# Minibinder replacements against a DUF4348 domain-containing protein

The target was a DUF4348 domain-containing protein from Bacteroidota.

Target sequence: MRYLFTLLSLILLLNCKITIGQHVDCDKTKISNSDKFLLNEFWKKFTLAINAKNKAELSTLIKFPFTCDYCEIKTVNKTNGLYLKVTKKLFYQSQYKIFLDPKLQKIVNKENILDILSVTSENNHCHYDFSYVSIKQSKDWEGQQHFFSLKKVNGKFVITSAWTIP

Starting minibinder: MEATLEKVEDLYVLRLDDKHNRVAVFDSEEDAYRAARYVATGYPANGRPRDVYIRDPDGRRFVFRPDGTLVEIR

Backbone model:
Amino acid sequence: MRYLFTLLSLILLLNCKITIGQHVDCDKTKISNSDKFLLNEFWKKFTLAINAKNKAELSTLIKFPFTCDYCEIKTVNKTNGLYLKVTKKLFYQSQYKIFLDPKLQKIVNKENILDILSVTSENNHCHYDFSYVSIKQSKDWEGQQHFFSLKKVNGKFVITSAWTIP
Amino acid sequence: MEATLEKVEDLYVLRLDDKHNRVAVFDSEEDAYRAARYVATGYPANGRPRDVYIRDPDGRRFVFRPDGTLVEIR
Repeated sequence: MRYLFTLLSLILLLNCKITIGQHVDCDKTKISNSDKFLLNEFWKKFTLAINAKNKAELSTLIKFPFTCDYCEIKTVNKTNGLYLKVTKKLFYQSQYKIFLDPKLQKIVNKENILDILSVTSENNHCHYDFSYVSIKQSKDWEGQQHFFSLKKVNGKFVITSAWTIP
Repeated sequence: MEATLEKVEDLYVLRLDDKHNRVAVFDSEEDAYRAARYVATGYPANGRPRDVYIRDPDGRRFVFRPDGTLVEIR
């Protein structure tokens, strides 16, 4: 191999670059001012749309289809059996109701998004989630939280999924 | 807590063995692991931190520690 020594040097350089330049630090304290502005604009519109029960405004804050693991699966294609990707049509017909939860309405009127936002790093991607407690933890139950995931799409934050965990 | 992650067509189904045998469904494996980490850390609200043992679609086993650290198990 006429370039074996140079190949070894490139491997060492790549390893150094991976450890120094490849880490994405996804921390609430390191969100850019531009992204903070966009998150606050999302939250303002979301709060107004929820308070007004405005389906059309809510739909502008969602990337369709969105995944919803607790949405109703009545009259839509059941290729996976238990839940469906919610289309804009299905949203208008019924699934907009997930945004009418009084507990969600309380949170959007009480909290600032930047205070409740969860920011995590997974595989060098930043993930933005917010949640509210739907069932309080008790001695005999771990509780339940409803989550919404946010992604920046075309320069604005939108909801891409809705899900629950204990 | 024990969990299994299955790939069903284009979806990732995370099954938890909690009291209600909760099932959560995601568009990516990455999203499913993020949810499992939230369960393990009890983050962002009021959950009890715990070990979450996961079997992935390839049969590999992992544990999310209460601090969110992911460790592969043999």

All structures and binding outcomes described here were computed, and none was measured.

## The third strand, helix and nearby loops

The first mutant carried A24S and I73L, and it scored level with its parent, the starting design. On the binder's third strand, Ala24 had only grazed target Asp69 and Thr164, whereas serine hydrogen-bonded to the Thr164 backbone. Loop position 73 stayed clear of the target. Neither replacement was kept.

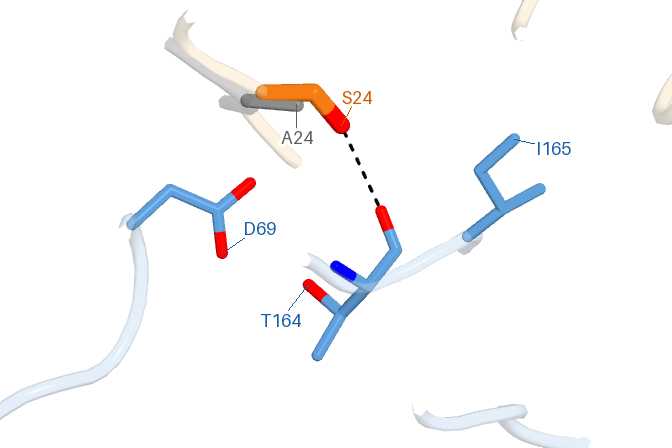
A24S beside target Asp69, Thr164 and Ile165, with the old side chain gray, the new one orange and target residues blue. Dashes in these pictures mark polar contacts in a single prediction; only those that persist from model to model count as bonds in the text.

With E30Q, A35I, G47A and R48G together, the modelled interface deteriorated. The binder's helix residue Glu30 had hydrogen-bonded to target His125 and His127, but glutamine merely brushed Glu122 and Asn123. Binder Ile35 reached target Ile165 as well as Trp163, while loop positions 47 and 48 lost their faint contact with Gln137. The binder also shifted, so the cost could not be assigned to one replacement.

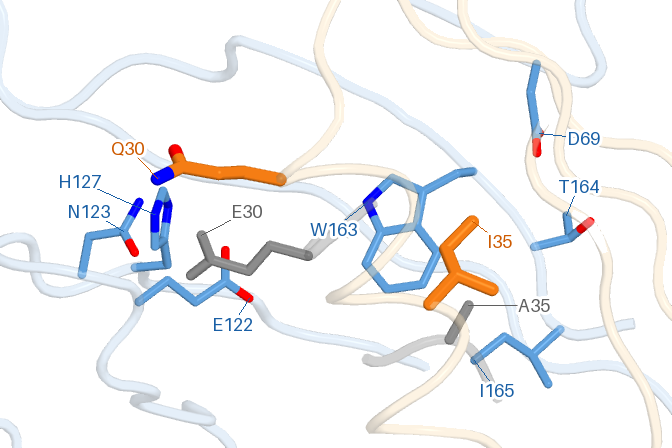
E30Q and A35I near target Glu122, His127, Trp163 and Ile165.

N46D alone was inferior by the score. Aspartate in this binder loop rested against target Gln137, which asparagine had scarcely reached, and binder Tyr43 moved from target Ser118 to Gln145 and Phe147. These contacts offered no clear reason for the decline.

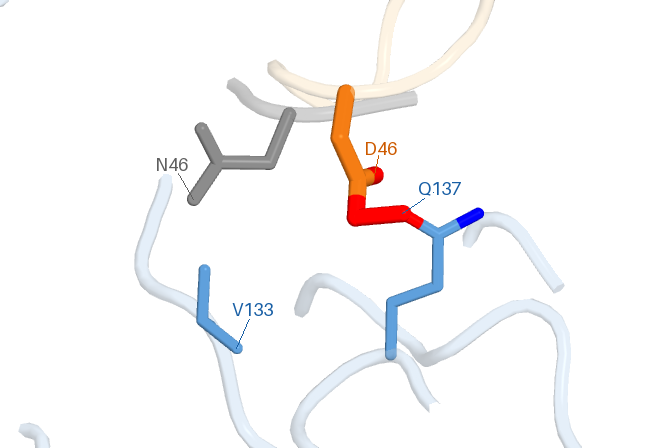
N46D with target Val133 and Gln137.

Combining E9Q, D18P, H20Y and D31A made the modelled interface deteriorate. Binder loop residue His20 had lain against target Trp141, and tyrosine met Glu142 instead. Positions 9, 18 and 31 had little or no contact before or after. The unchanged binder Glu30 exchanged its hydrogen bonds to target His125 and His127 for one to Asn123, a possible source of the loss.

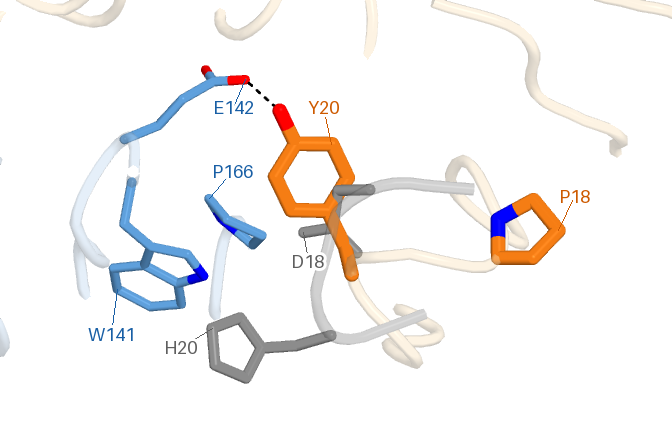
H20Y and D18P near target Trp141, Glu142 and Pro166.

P44S proved inferior to the parent by the score. The binder's loop proline had nestled against target Gln145 and Phe147, whereas Ser44 made a backbone hydrogen bond to Gln145. Binder Tyr38 also gained a bond to target Ser118, but these polar gains may not have repaid the lost ring packing in this setting.

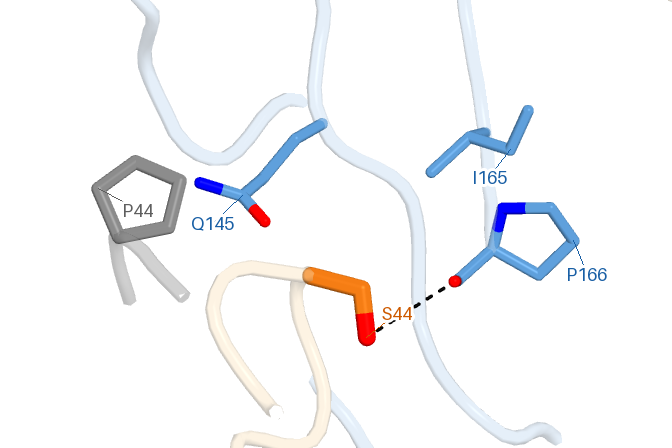
P44S near target Gln145, Ile165 and Pro166, with the old binder laid onto the new pose.

For R22Y with D31T, the modelled interface deteriorated. Binder loop residue Arg22 had leaned on target Gln144. Tyrosine hydrogen-bonded to Gln144 and Thr164 and lay along Ile165 and Pro166, while helix position 31 remained marginal. Binder Glu30 lost its bond to target His125, which may have offset the added contact. The starting design remained the parent.

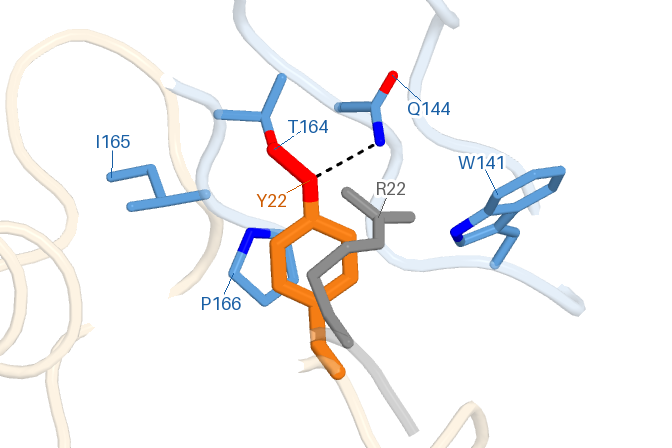
R22Y among target Gln144, Thr164, Ile165 and Pro166.

## The helix against the target's sheet

R34K was far inferior by the score. Arg34, on the binder's helix, had formed a salt bridge with target Asp129, hydrogen-bonded to His127 and Ser149, and lain against Glu122. With lysine, no reliable binding arrangement was predicted. Positive charge alone was apparently insufficient, perhaps because arginine's longer side chain and flat guanidinium group can serve several partners at once.

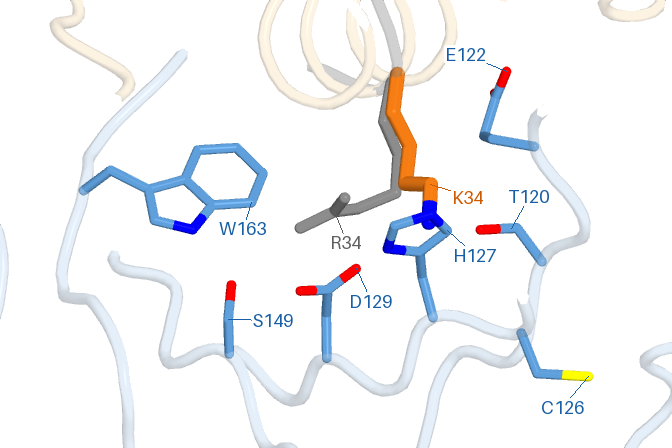
R34K near target Glu122, His127, Asp129 and Ser149, with the variant laid onto the earlier design's pose.

Under Y38N, the modelled interface deteriorated sharply. One helical turn beyond Arg34, binder Tyr38 had covered target Ser118, Thr120, Phe147, Trp163 and Ile165 while hydrogen-bonding to Asp129. The asparagine mutant could not be placed with confidence. A small amide probably could neither fill this partly aromatic site nor reach the aspartate.

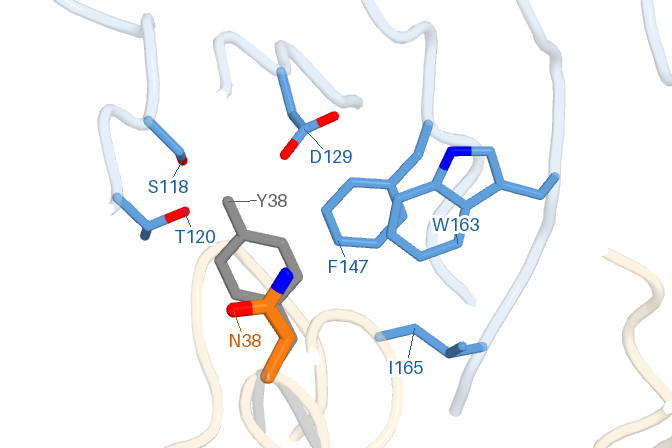
Y38N near target Asp129, Phe147, Trp163 and Ile165, with the variant laid onto the earlier design's pose.

The pair F26Y and R34M scored far below the parent. Phe26, on the binder's third strand, had rested against target Trp163, and the mutant's placement was too uncertain to show new contacts. Methionine has length but lacks arginine's charge and hydrogen-bond donors, which could explain the result, although the added hydroxyl at position 26 may have contributed.

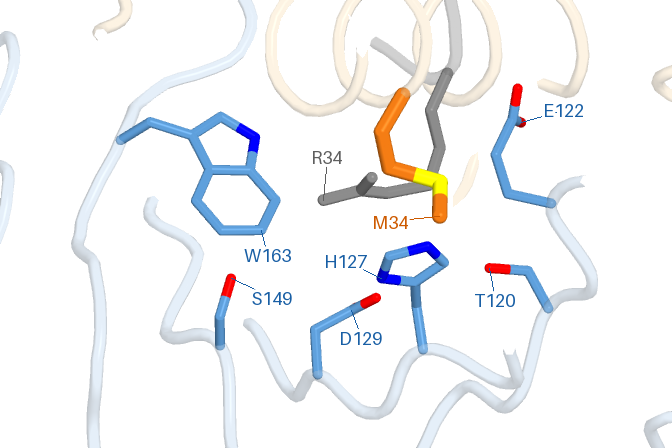
R34M with target Glu122, His127, Asp129 and Ser149.

Y38R caused a large deterioration of the modelled interface. No dependable complex emerged, even though arginine could in principle pair with target Asp129. This suggested that the site needed tyrosine's rigid ring against Phe147 and Trp163, and not just a long polar side chain.

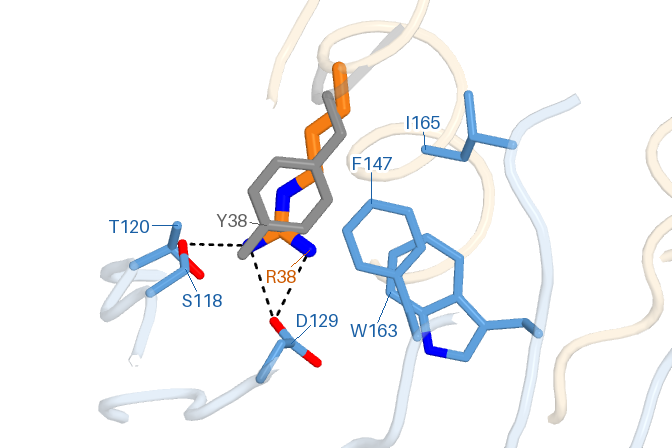
Y38R with target Asp129, Phe147, Trp163 and Ile165.

A mutant bearing V25L and R34S was far inferior by the score. Binder Val25, on the third strand, had fitted against target Asp69 and Tyr83, but the mutant's docking was uncertain. Serine was presumably too short to span Arg34's partners, and the effect of the larger leucine could not be separated. None of these helix mutants displaced the parent.

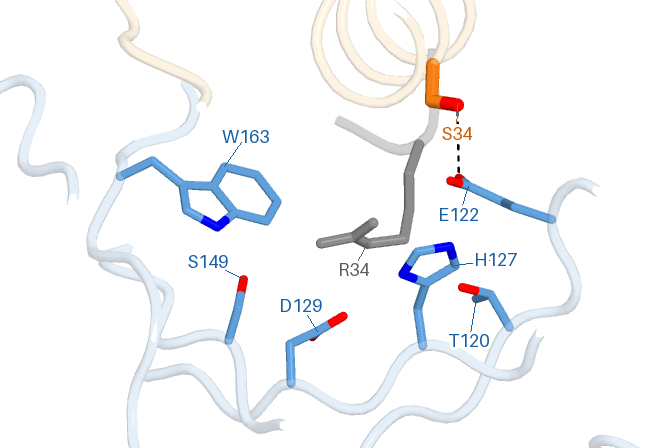
R34S with target Glu122, His127, Asp129 and Ser149.

## The loop after the second strand

With D18T, the modelled interface improved. Asp18 in this binder loop had only skimmed target Pro166, whereas threonine sat against Glu142 and hydrogen-bonded to it. Nearby binder His20 also engaged Glu142 through both backbone and side chain. Exchanging a negative charge for a hydroxyl plausibly let the loop approach the acidic residue. This mutant became the parent.

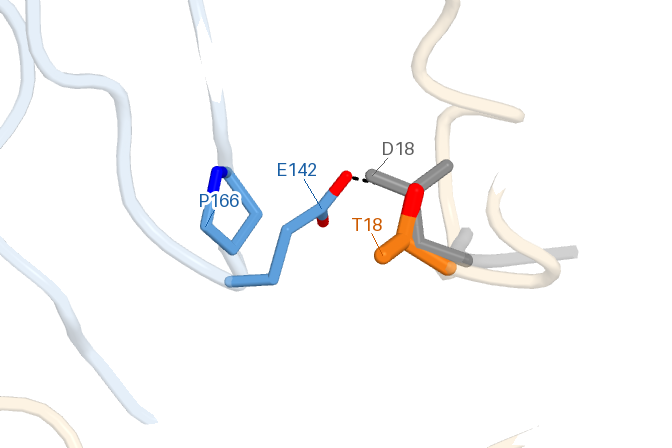
D18T with target Glu142 and Pro166.

K19T with Y38K was far inferior by the score. Binder Lys19 had made only glancing contact with the target's loop, and threonine hydrogen-bonded to Glu142, while binder His20 lost its hold on that residue. Binder Lys38 formed a salt bridge with target Asp129, bonded to Ser118 and still touched Phe147, Trp163 and Ile165. Given the other position 38 mutants, the missing ring was a likely cause, though the loop change may have shared the blame.

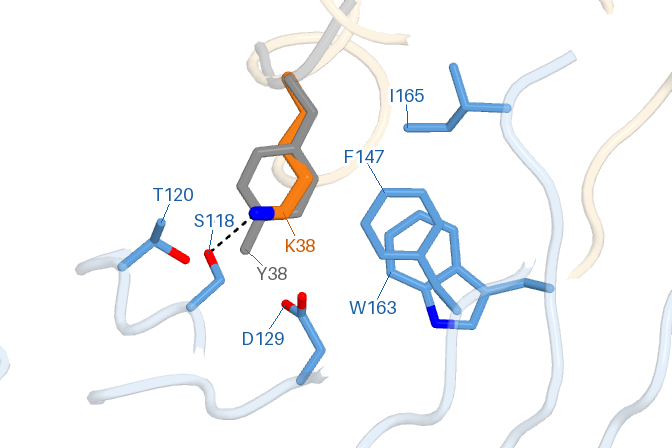
Y38K with target Ser118, Asp129, Phe147 and Trp163.

## The binder's strands and the flanks of the helix

A24S and Y43F together were superior by the score. Binder Ser24 again supplied a hydrogen bond to the target's Thr164 backbone that alanine could not make. In the loop after the helix, Tyr43 had pressed against target Ser118, while phenylalanine only lightly met Ser118 and Gln145. A24S had brought no gain alongside I73L, so the benefit might have come from Y43F or from the combination. Both were carried forward.

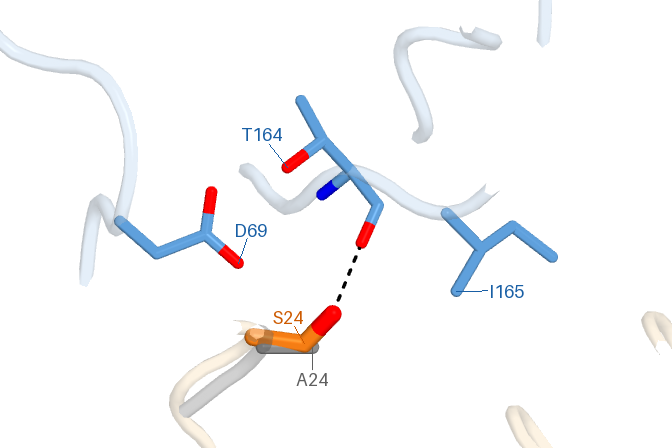
A24S with target Asp69, Thr164 and Ile165.

I54L left the score essentially unchanged. Neither isoleucine nor leucine at this position on the binder's fourth strand made lasting contact with the target, and the parent was retained.

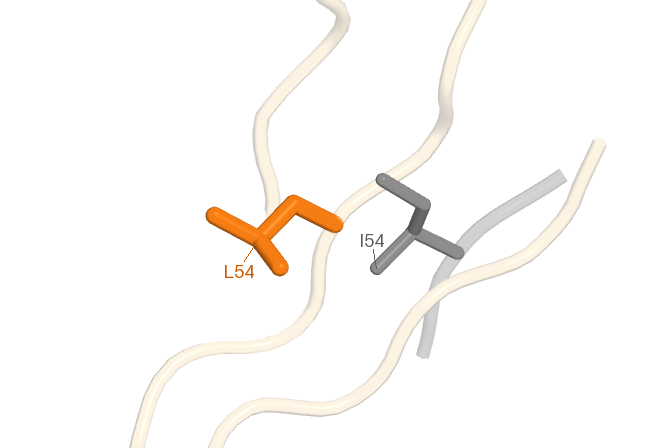
I54L, with no target residue close enough to be drawn.

When R22S, Y33F, P44S and N46D were combined, the modelled interface improved. Binder Ser22 settled against target Pro166, where arginine had only loose contacts nearby, and helix position 33 lost its slight touch on Glu122. Binder Ser44 traded proline's contact with target Phe147 for a backbone bond to Gln145, and Asp46 reached Gln137. Binder Lys19 and Tyr38 also gained bonds to the target's Lys139 backbone and Ser118, respectively.

P44S and N46D had each been inferior alone in the starting design, so their effects appeared to depend on the surrounding sequence. No single replacement could be credited, and all four entered the parent.

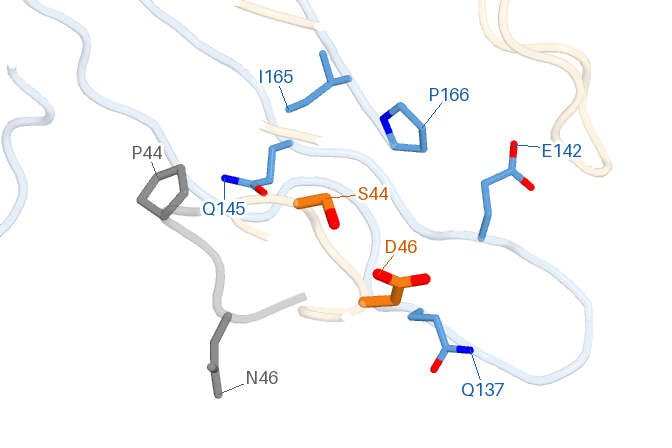
P44S and N46D near target Gln137, Gln145 and Pro166, with the old binder laid onto the new pose.

R34N was far inferior by the score. The binder's asparagine hydrogen-bonded to target Thr120 but made none of arginine's links to His127, Asp129 and Ser149, and binder Tyr38 and Phe43 lost interactions with Ser118. Like the other replacements here, it seemed unable to reproduce arginine's combination of reach, charge and hydrogen bonding. It was discarded.

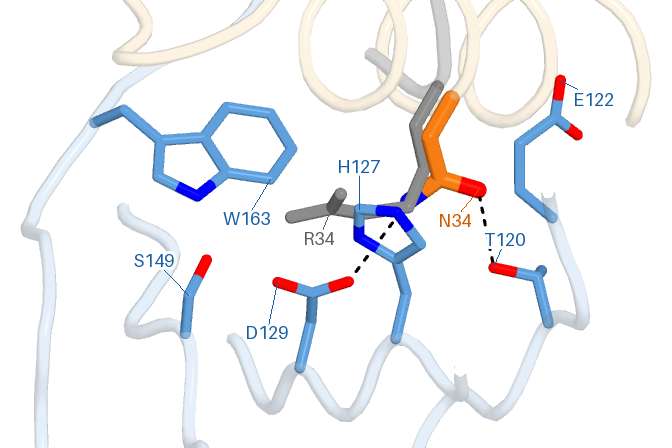
R34N with target Thr120, His127, Asp129 and Ser149.

## The resulting interface

The best design carried D18T, R22S, A24S, Y33F, Y43F, P44S and N46D. It was far superior to the start by the score, and its interface was predicted with confidence.

Final minibinder: MEATLEKVEDLYVLRLDTKHNSVSVFDSEEDAFRAARYVATGFSADGRPRDVYIRDPDGRRFVFRPDGTLVEIR

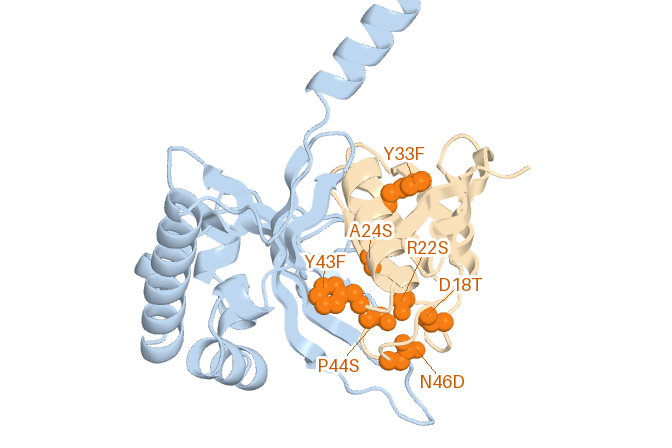
The whole final complex, with the target pale blue, the binder pale orange and side chains that differ from the start as orange spheres.

The predictions favored two anchors on the binder's helix: arginine at 34, linking target His127, Asp129 and Ser149, and tyrosine at 38, covering Phe147 and Trp163 while bonding to Asp129. Every mutant that altered either was far inferior, even with lysine at 34. On less direct evidence, they also favored keeping binder Glu30 bonded to target His125 and His127. Binder Val25 and Phe26 provided nonpolar contact with target Tyr83 and Trp163, and Asp27 and Arg37 paired with Lys85 and Glu122, though none was tested alone.

Around this core, the models preferred threonine to aspartate at binder position 18, beside target Glu142. Serines at 22, 24 and 44, phenylalanines at 33 and 43, and aspartate at 46 were favored only in combinations. The predictions argued against replacing either anchor, against disturbing Glu30's histidine contacts, and against counting on an added hydrogen bond or salt bridge to make up for lost packing.